The starting design is an antibody Fv modelled against a bacterial DUF2147 domain-containing protein. Its heavy chain lies across a face of target strands, while its light chain reaches the neighbouring loops. All structures and binding effects described here are computed, and none has been measured.

Target sequence: MHFLIPAFLALALGVTTLTGGAAAASIEGSWAGGGTVRLKDGGVEKVRCRVKYEPGTGKTFVLYANCAHSNGTFQQSGRVVQRSSSQYTGRLYSEQYSVSGDVSIKVSGSRQTVTAVSPKGSATLTLRKQ

Starting design: VH: EVQLVQSGAEVKKPGESLKISCKGSGYKFYADYMGWVRQMPGKGLEWMGIIHIYLGSTRYSPSFQGQVTISADKSITTAYLQWSSLKASDTAMYYCARGIVLERTLQYDLWGQGTLVTVSS VL: DIVMTQTPLSSPVTLGQPASISCRSSQSVLRFGIVNNLSWLQQRPGQPPRLLIYEASNRASGVPDRFSGSGAGTDFTLKISRVEAEDVGVYYCMQTMQHPYTFGGGTKVEIK

Backbone model:
């Protein structure tokens, strides 16, 4: 049961990447921070993540996340596409749930806000460039 | 072109060690998984396990847990399957397969050509 | 473990006629009521497996439209509307719902 929460949190966290033109280089690299996961059953949990973005093909970025919550750690991977100079959308796969969740990222300078949605809940994180 | 190229056929004796490889080319080896699948002569497919290439995390079928080691070297885009001591019953074709998420689920969309391992005394 | 049971074991078919292959899982592979963790693979003689269908009904890139998949939960079907000589081989269903991932026993399609 520990893995249901970690995998759900990771799905809800949605961490994601893209290579692009203009300001896209600002997402590439390592980021860290935390946020909140809200489960549909009313549960709320804090989470902290370290995220690395690497350029893929075109406007795609690949991400790798290592996250922790009160009951353990979990890892995820995913892909995002750059939609504008500051906005990325994509999916993050949860091995625990065997399904991808949707993710949206807004980048402002050395900060990003990650919003994730899955059938089991939602999450919002703030990450800072490392 | 995108492909998985496996190491060549092996003829071994029981008790010997073996490490076979699966090299990806034509794509960036990043958010993908690599699975290993056994096919014994004239038989169906058996899932052995999977590795996340970048993160290095592994999962094994219970039938193969402790029997083989799955590893990867991201820097040369290669996954490995390894035995410390082969048995005659390890004689089989071994496939690697790339696991990716096409829509919402993980799928094995690209397969290597296979490595035939023959273990006989 | 999720057991995947395929029928028939062998499907001899007249060239140009349809073929239908069934796969039943011992547990549901429908995650959260929205997605089936079910794929179909083709293995032609002497070749590695090839992905045909993912998520029960989506054709993989480059797969002819004579292949179609249907079903949900525990019951799935692969259909070949008009069997061609190149369709000879063994077909497997596979679940990626939970570890260990498992395959069906295979269905051999052959021209009679």
């Amino acid at each position: 049961m520990h893995f249901l929460i970690p995998a759900f949190l990771a799905l809800a966290l949605g961490v994601t990447t893209l290579t692009g033109g203009a300001a896209a280089a600002s997402i590439e690299g390592s980021w860290a921070g935390g946020g909140t996961v809200r489960l549909k059953d009313g549960g709320v949990e804090k989470v902290r993540c370290r995220v690395k973005y690497e350029p893929g093909t075109g406007k795609t970025f690949v991400l790798y996340a290592n996250c922790a919550h009160s009951n353990g750690t979990f890892q995820q991977s995913g892909r995002v596409v750059q939609r504008s100079s500051s906005q990325y959308t994509g999916r993050l796969y949860s091995e625990q749930y065997s399904v991808s969740g949707d993710v949206s990222i807004k980048v402002s300078g050395s900060r990003q806000t990650v919003t994730a949605v899955s059938p089991k809940g939602s999450a919002t994180l703030t990450l800072r460039k490392q | 072109e995108v492909q998985l190229v496996q190491s060549g056929a092996e003829v071994k004796k029981p008790g010997e060690s073996l490490k076979i490889s699966c090299k990806g080319s034509g794509y960036k080896f990043y958010a993908d998984y690599m699975g290993w699948v056994r096919q014994m002569p004239g038989k169906g497919l058996e899932w052995m396990g999977i590795i996340h290439i970048y993160l290095g995390s592994t999962r094994y079928s219970p039938s193969f847990q402790g029997q083989v080691t799955i590893s990867a070297d991201k820097s040369i885009t290669t996954a490995y399957l390894q035995w410390s001591s082969l048995k005659a019953s390890d004689t089989a074709m071994y496939y690697c397969a790339r696991g990716i998420v096409l829509e919402r689920t993980l799928q094995y969309d690209l397969w290597g050509q296979g490595t035939l391992v023959t273990v006989s005394s | 473990d999720i057991v995947m049971t395929q029928t028939p074991l062998s499907s001899p078919v007249t060239l140009g006629q349809p073929a239908s292959i069934s796969c039943r899982s011992s547990q549901s592979v429908l995650r959260f009521g929205i997605v089936n963790n079910l794929s179909w693979l083709q293995q032609r003689p002497g070749q590695p497996p090839r992905l045909l269908i993912y998520e029960a009904s989506n054709r993989a890139s480059g797969v002819p439209d004579r292949f179609s998949g249907s079903g949900a939960g525990t019951d799935f079907t692969l259909k070949i509307s008009r069997v061609e000589a190149e369709d000879v081989g063994v077909y497997y269903c596979m679940q990626t719902m939970q570890h260990p991932y498992t395959f069906g026993g295979g269905t051999k399609v052959e021209i009679k």

Residues are numbered sequentially along each chain, not by an antibody convention. Heavy-chain CDR-H2 rests against target Tyr64, and CDR-H3 covers target Tyr93 while forming salt bridges to target Arg91 and Asp102. Light-chain CDR-L1 meets the target around Val99 and Pro119. Each mutant is compared with the reference, the best design so far, which at first is the starting design.

With light-chain Phe32Gln, predicted affinity is lower. In the reference, this CDR-L1 ring sits among target Tyr97, Val99, Pro119 and Lys120. The mutant cannot be placed reliably, so its contacts are unknown, but a polar amide is probably a poor substitute on such a largely nonpolar patch.

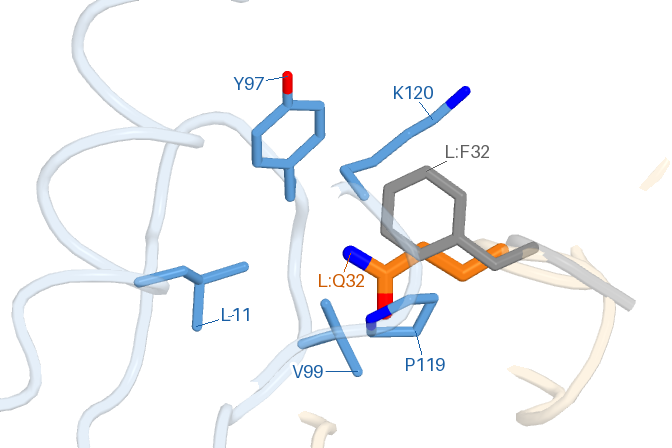
Light-chain Phe32Gln is overlaid on the reference pose near target Tyr97, Val99, Pro119 and Lys120, with the old side chain gray, the new one orange and target residues blue. Only one of the repeated predictions is pictured each time, with dashes for its possible hydrogen bonds; only those that persist from model to model count as bonds in the text.

Heavy-chain Glu103Trp is predicted to bind more weakly. The CDR-H3 glutamate holds target Arg91 through both a salt bridge and a backbone hydrogen bond. No dependable pose emerges for the mutant, though a bulky, neutral indole cannot preserve the charge pairing.

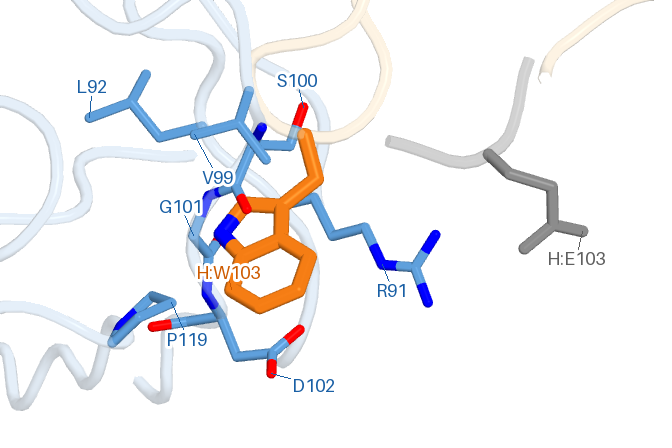
Heavy-chain Glu103Trp is overlaid on the reference pose near target Arg91, Ser100 and Asp102.

The light-chain Ile34Tyr mutant is inferior by the score. Isoleucine in CDR-L1 makes a nonpolar contact with target Pro119. A longer, hydroxyl-tipped ring may fit less well there, but the mutant's placement is too uncertain to tell.

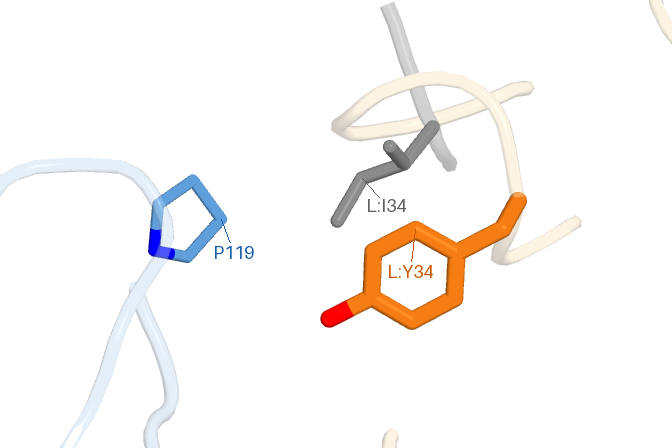
Light-chain Ile34Tyr is shown beside target Pro119.

For heavy-chain Tyr54Asp + Val101Leu, predicted binding is weaker. The CDR-H2 tyrosine hydrogen-bonds to target Lys52 and Glu54 and lies against Glu54 and Tyr64, while the CDR-H3 valine touches target Tyr93. Aspartate removes the ring and could put a negative charge near the target glutamate. With simultaneous replacements and no reliable pose, however, the loss cannot be assigned to either.

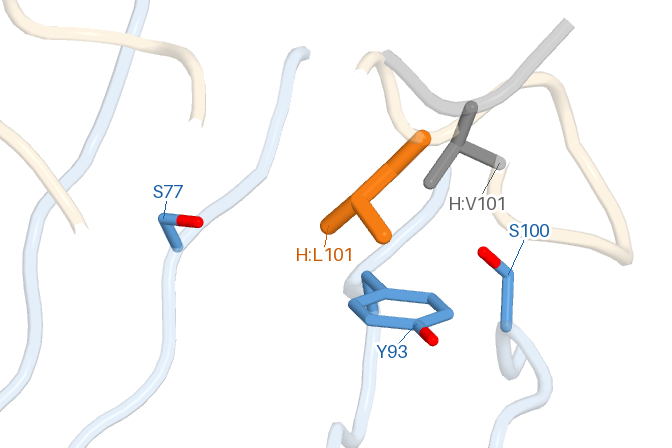
Heavy-chain Val101Leu is overlaid on the reference pose near target Ser77, Tyr93 and Ser100.

Light-chain Phe32Arg gives lower predicted affinity. Again the model settles on no clear pose. As with glutamine, a polar group replaces the ring that covers target Val99 and Pro119, and the added positive charge may also be unwelcome beside target Lys120.

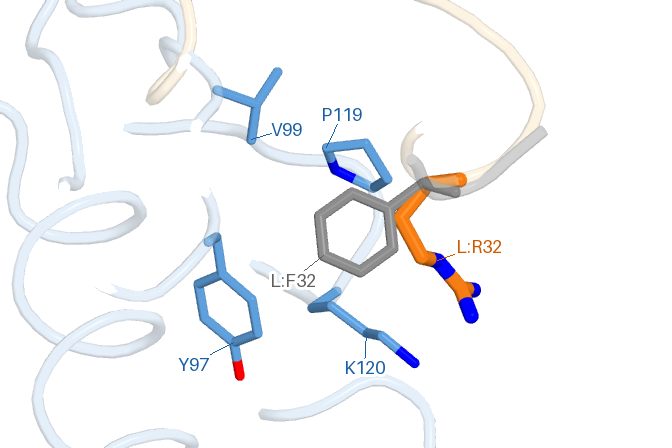
Light-chain Phe32Arg is overlaid on the reference pose near target Tyr97, Val99, Pro119 and Lys120.

With heavy-chain Arg104Asn, the modelled interface deteriorates. Although it lies near the like charge of target Arg91, this CDR-H3 arginine forms a salt bridge to target Asp102 and hydrogen-bonds to the backbone of target Ser100. The mutant's contacts are unresolved, but a short, neutral asparagine would give up the salt bridge.

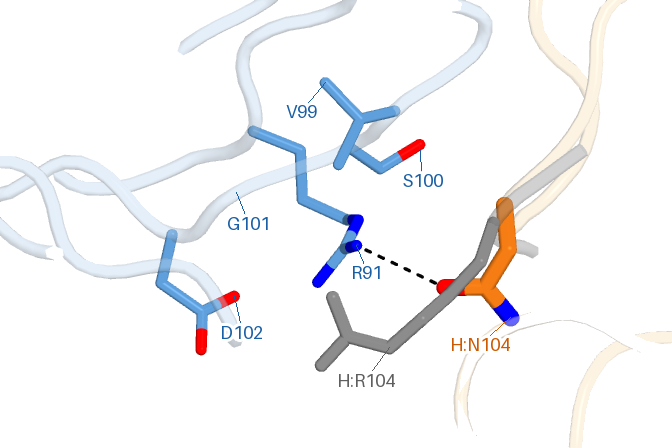
Heavy-chain Arg104Asn is shown with target Arg91, Ser100 and Asp102.

Heavy-chain Tyr54Ile is predicted to bind more weakly, so the starting design remains the reference. An isoleucine side chain cannot reproduce the tyrosine's hydrogen bonds to target Lys52 and Glu54, and it offers target Tyr64 no flat ring. Either difference might matter, and there is no trustworthy pose to distinguish them.

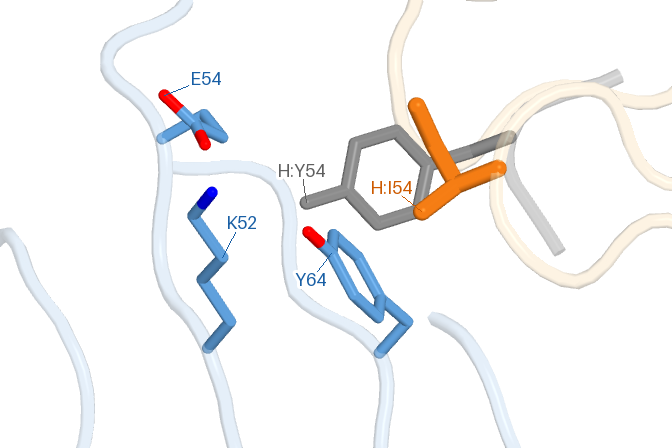
Heavy-chain Tyr54Ile is shown with target Lys52, Glu54 and Tyr64.

With heavy-chain Leu55Phe, predicted affinity is much higher, and this mutant becomes the reference. The CDR-H2 leucine touches target Tyr64 and Gln75; phenylalanine keeps both and also reaches target Ala65. Its broad ring plausibly covers the strand surface more completely.

Contacts shift elsewhere too. Target Glu95 gains packing from heavy-chain Ile50 and a hydrogen bond from light-chain Tyr101. Light-chain Arg31 exchanges packing against target Tyr97 for a hydrogen bond to the backbone of target Ser98, and heavy-chain Arg104 loses its bonds to the backbone of target Ser100. Part of the gain may therefore come from a reseating of the whole Fv.

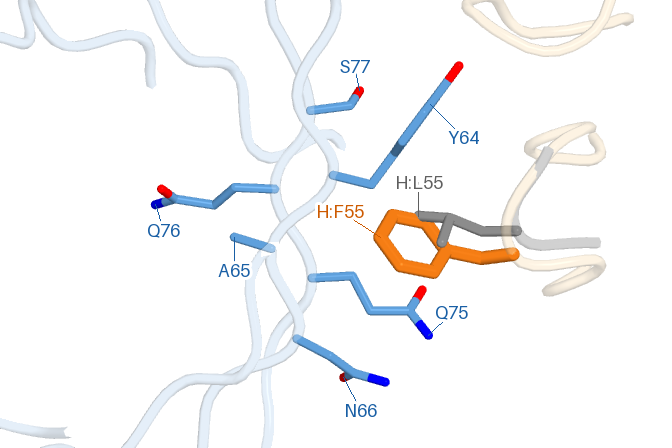
Heavy-chain Leu55Phe is shown with target Tyr64, Ala65, Asn66 and Gln75.

In this new background, heavy-chain Tyr54Ile is inferior by the score. The tyrosine now contacts only target Tyr64, as does the isoleucine. Heavy-chain Ile50 leaves target Glu95 and heavy-chain Ser57 loses a hydrogen bond to target Gln75, whereas heavy-chain Arg104 regains a backbone bond to target Ser100. Light-chain Arg31 trades its bond to target Ser98 for packing against Tyr97 and Val99. These mixed changes give no single explanation, but isoleucine's loss in both backgrounds suggests that the ring itself is useful.

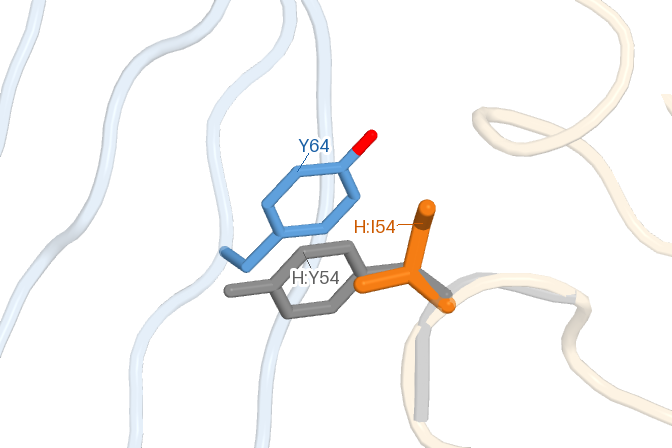
Heavy-chain Tyr54Ile is shown beside target Tyr64, with the reference binder overlaid on the mutant pose.

Heavy-chain Tyr54Ala makes predicted binding far weaker. Alanine still touches target Tyr64, but neighbouring heavy-chain His52 no longer does. As with isoleucine, heavy-chain Ile50 parts from target Glu95 and light-chain Arg31 loses its bond to target Ser98, while the backbone bond to target Ser100 returns. The order of tyrosine, isoleucine and alanine suggests that this site rewards side-chain surface, of which a methyl group offers little.

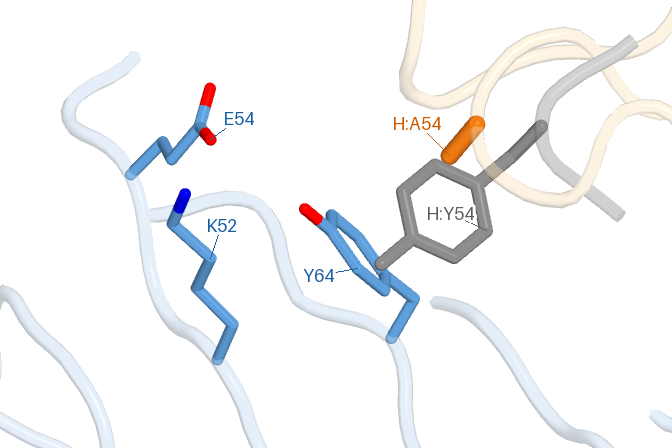
Heavy-chain Tyr54Ala is shown with target Lys52, Glu54 and Tyr64.

Light-chain Phe32Leu + Asn37Phe is predicted to bind more tightly, and both replacements pass into the reference. Leucine retains the former ring's contacts with target Val99 and Lys120, though not Pro119, and unlike glutamine or arginine it keeps the position nonpolar. Further along CDR-L1, an asparagine that only grazes target Ser98 becomes a ring lying against target Tyr93 and Ser98. Heavy-chain Lys28 meanwhile loses a hydrogen bond to the backbone of target Pro55. The added aromatic packing is a plausible benefit, but neither replacement is tested alone, so the credit belongs to the pair.

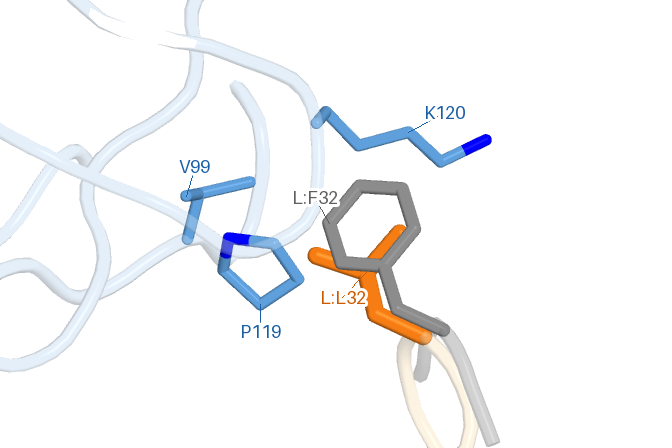
Light-chain Phe32Leu is shown with target Val99, Pro119 and Lys120.

With light-chain Met97Asp, the modelled interface deteriorates sharply. This CDR-L3 position keeps its backbone hydrogen bond to target Ser98, so the direct contact does not explain the result. Nearby, however, light-chain Arg31 loses its bonds to the backbone of target Tyr97 and Ser98, and light-chain Phe37 separates from target Tyr93. A carboxylate, which is costly to shield from water, may unsettle the surrounding loops.

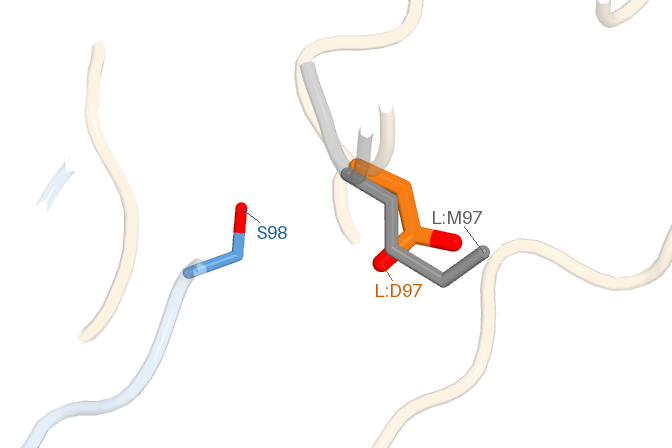
Light-chain Met97Asp is shown beside target Ser98.

For heavy-chain Arg104Leu, predicted affinity is much lower. Leucine still lies against target Arg91 and makes a backbone hydrogen bond to target Ser100, but the salt bridge to target Asp102 disappears. So do the bridge from heavy-chain Glu103 to target Arg91 and the contact of light-chain Phe37 with target Tyr93. Together with the asparagine mutant, this suggests that arginine's charge pairing outweighs any repulsion from target Arg91.

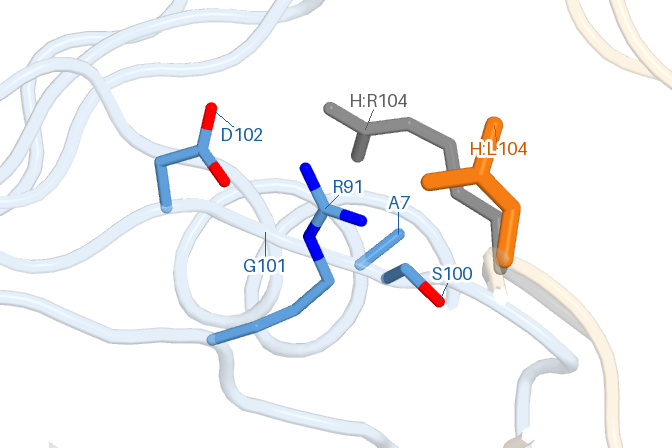
Heavy-chain Arg104Leu is shown with target Arg91, Ser100 and Asp102.

Heavy-chain Ala31Met is predicted to bind more weakly. The small CDR-H1 alanine sits against target Val62, whereas methionine gives up that contact and merely brushes target Tyr64. The longer side chain apparently cannot use the space that suits a methyl group.

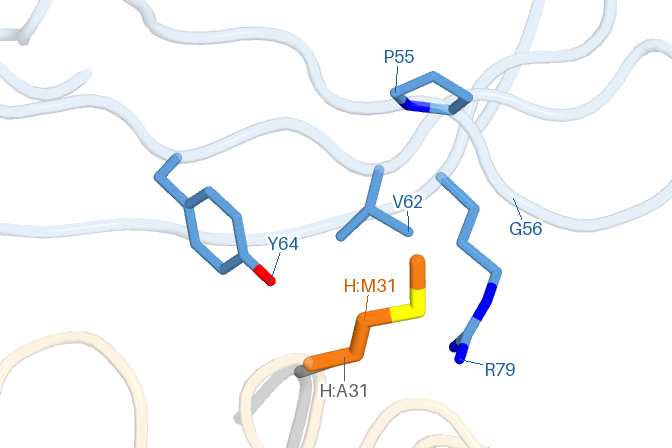
Heavy-chain Ala31Met is shown with target Val62, Tyr64 and Arg79.

The heavy-chain Phe55Val + Glu103Pro mutant is far inferior by the score. In the reference, the phenylalanine spans target Tyr64, Ala65, Asn66 and Gln75, and the glutamate pairs with target Arg91. Valine has much less reach, while proline lacks both the charge and a backbone amide hydrogen and may constrain CDR-H3. The mutant has no reliable pose, and the two effects cannot be separated.

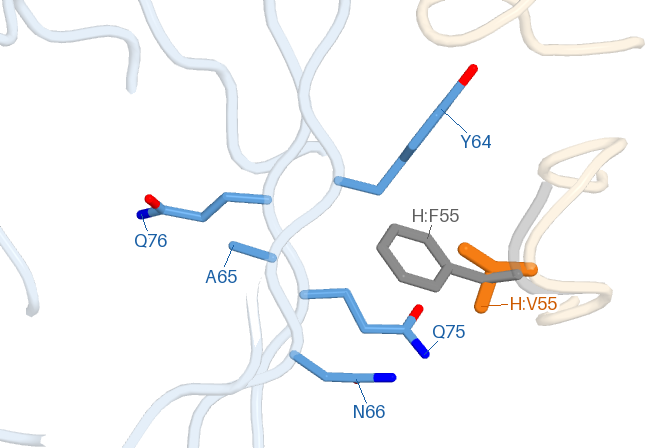
Heavy-chain Phe55Val is overlaid on the reference pose near target Tyr64, Ala65, Asn66 and Gln75.

With heavy-chain Tyr30Thr, the modelled interface improves, and the replacement is kept. In the reference, this CDR-H1 tyrosine only skims target Glu54 and Tyr64. The smaller threonine forms a hydrogen bond to target Tyr64, probably a better use of the position. The gain comes even though light-chain Arg31 now approaches the like charge of target Lys120.

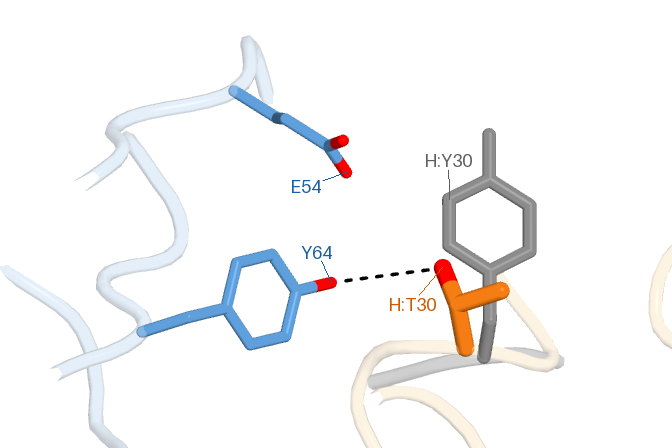
Heavy-chain Tyr30Thr is shown with target Glu54 and Tyr64.

The best design overall combines heavy-chain Tyr30Thr + Leu55Phe with light-chain Phe32Leu + Asn37Phe. Its predicted binding is far stronger than that of the starting design, and its interface is modelled with confidence.

Final design: VH: EVQLVQSGAEVKKPGESLKISCKGSGYKFTADYMGWVRQMPGKGLEWMGIIHIYFGSTRYSPSFQGQVTISADKSITTAYLQWSSLKASDTAMYYCARGIVLERTLQYDLWGQGTLVTVSS VL: DIVMTQTPLSSPVTLGQPASISCRSSQSVLRLGIVNFLSWLQQRPGQPPRLLIYEASNRASGVPDRFSGSGAGTDFTLKISRVEAEDVGVYYCMQTMQHPYTFGGGTKVEIK

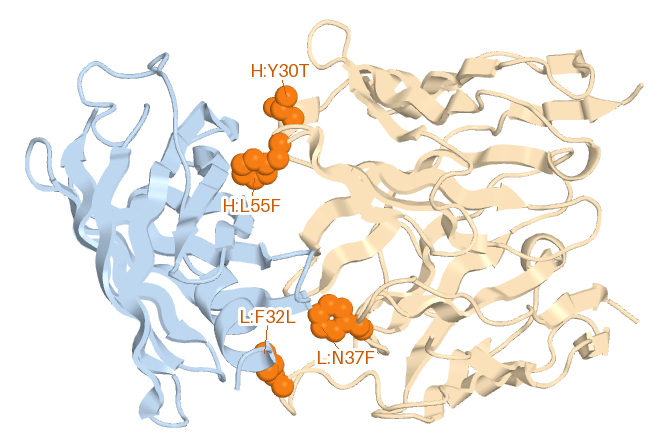
The whole final complex is shown with the target pale blue, the binder pale orange and the side chains that differ from the start as orange spheres.

Against this target, the predictions favor broad aromatic side chains at heavy-chain positions 54 and 55, covering the strands around target Tyr64. Beside them, small residues do well: a hydrogen-bonding threonine at heavy-chain position 30 and alanine at 31. In CDR-H3, they favor complementary charges, with heavy-chain Glu103 facing target Arg91 and heavy-chain Arg104 facing target Asp102. On the light chain, they favor nonpolar residues: Leu32 and Phe37 as a pair, Ile34 against target Pro119, and Met97 beside target Ser98. They argue against shrinking the CDR-H2 rings, removing either of those CDR-H3 charges, adding bulk at heavy-chain position 31 or light-chain position 34, and placing a polar side chain at light-chain position 32 or an acidic one at 97.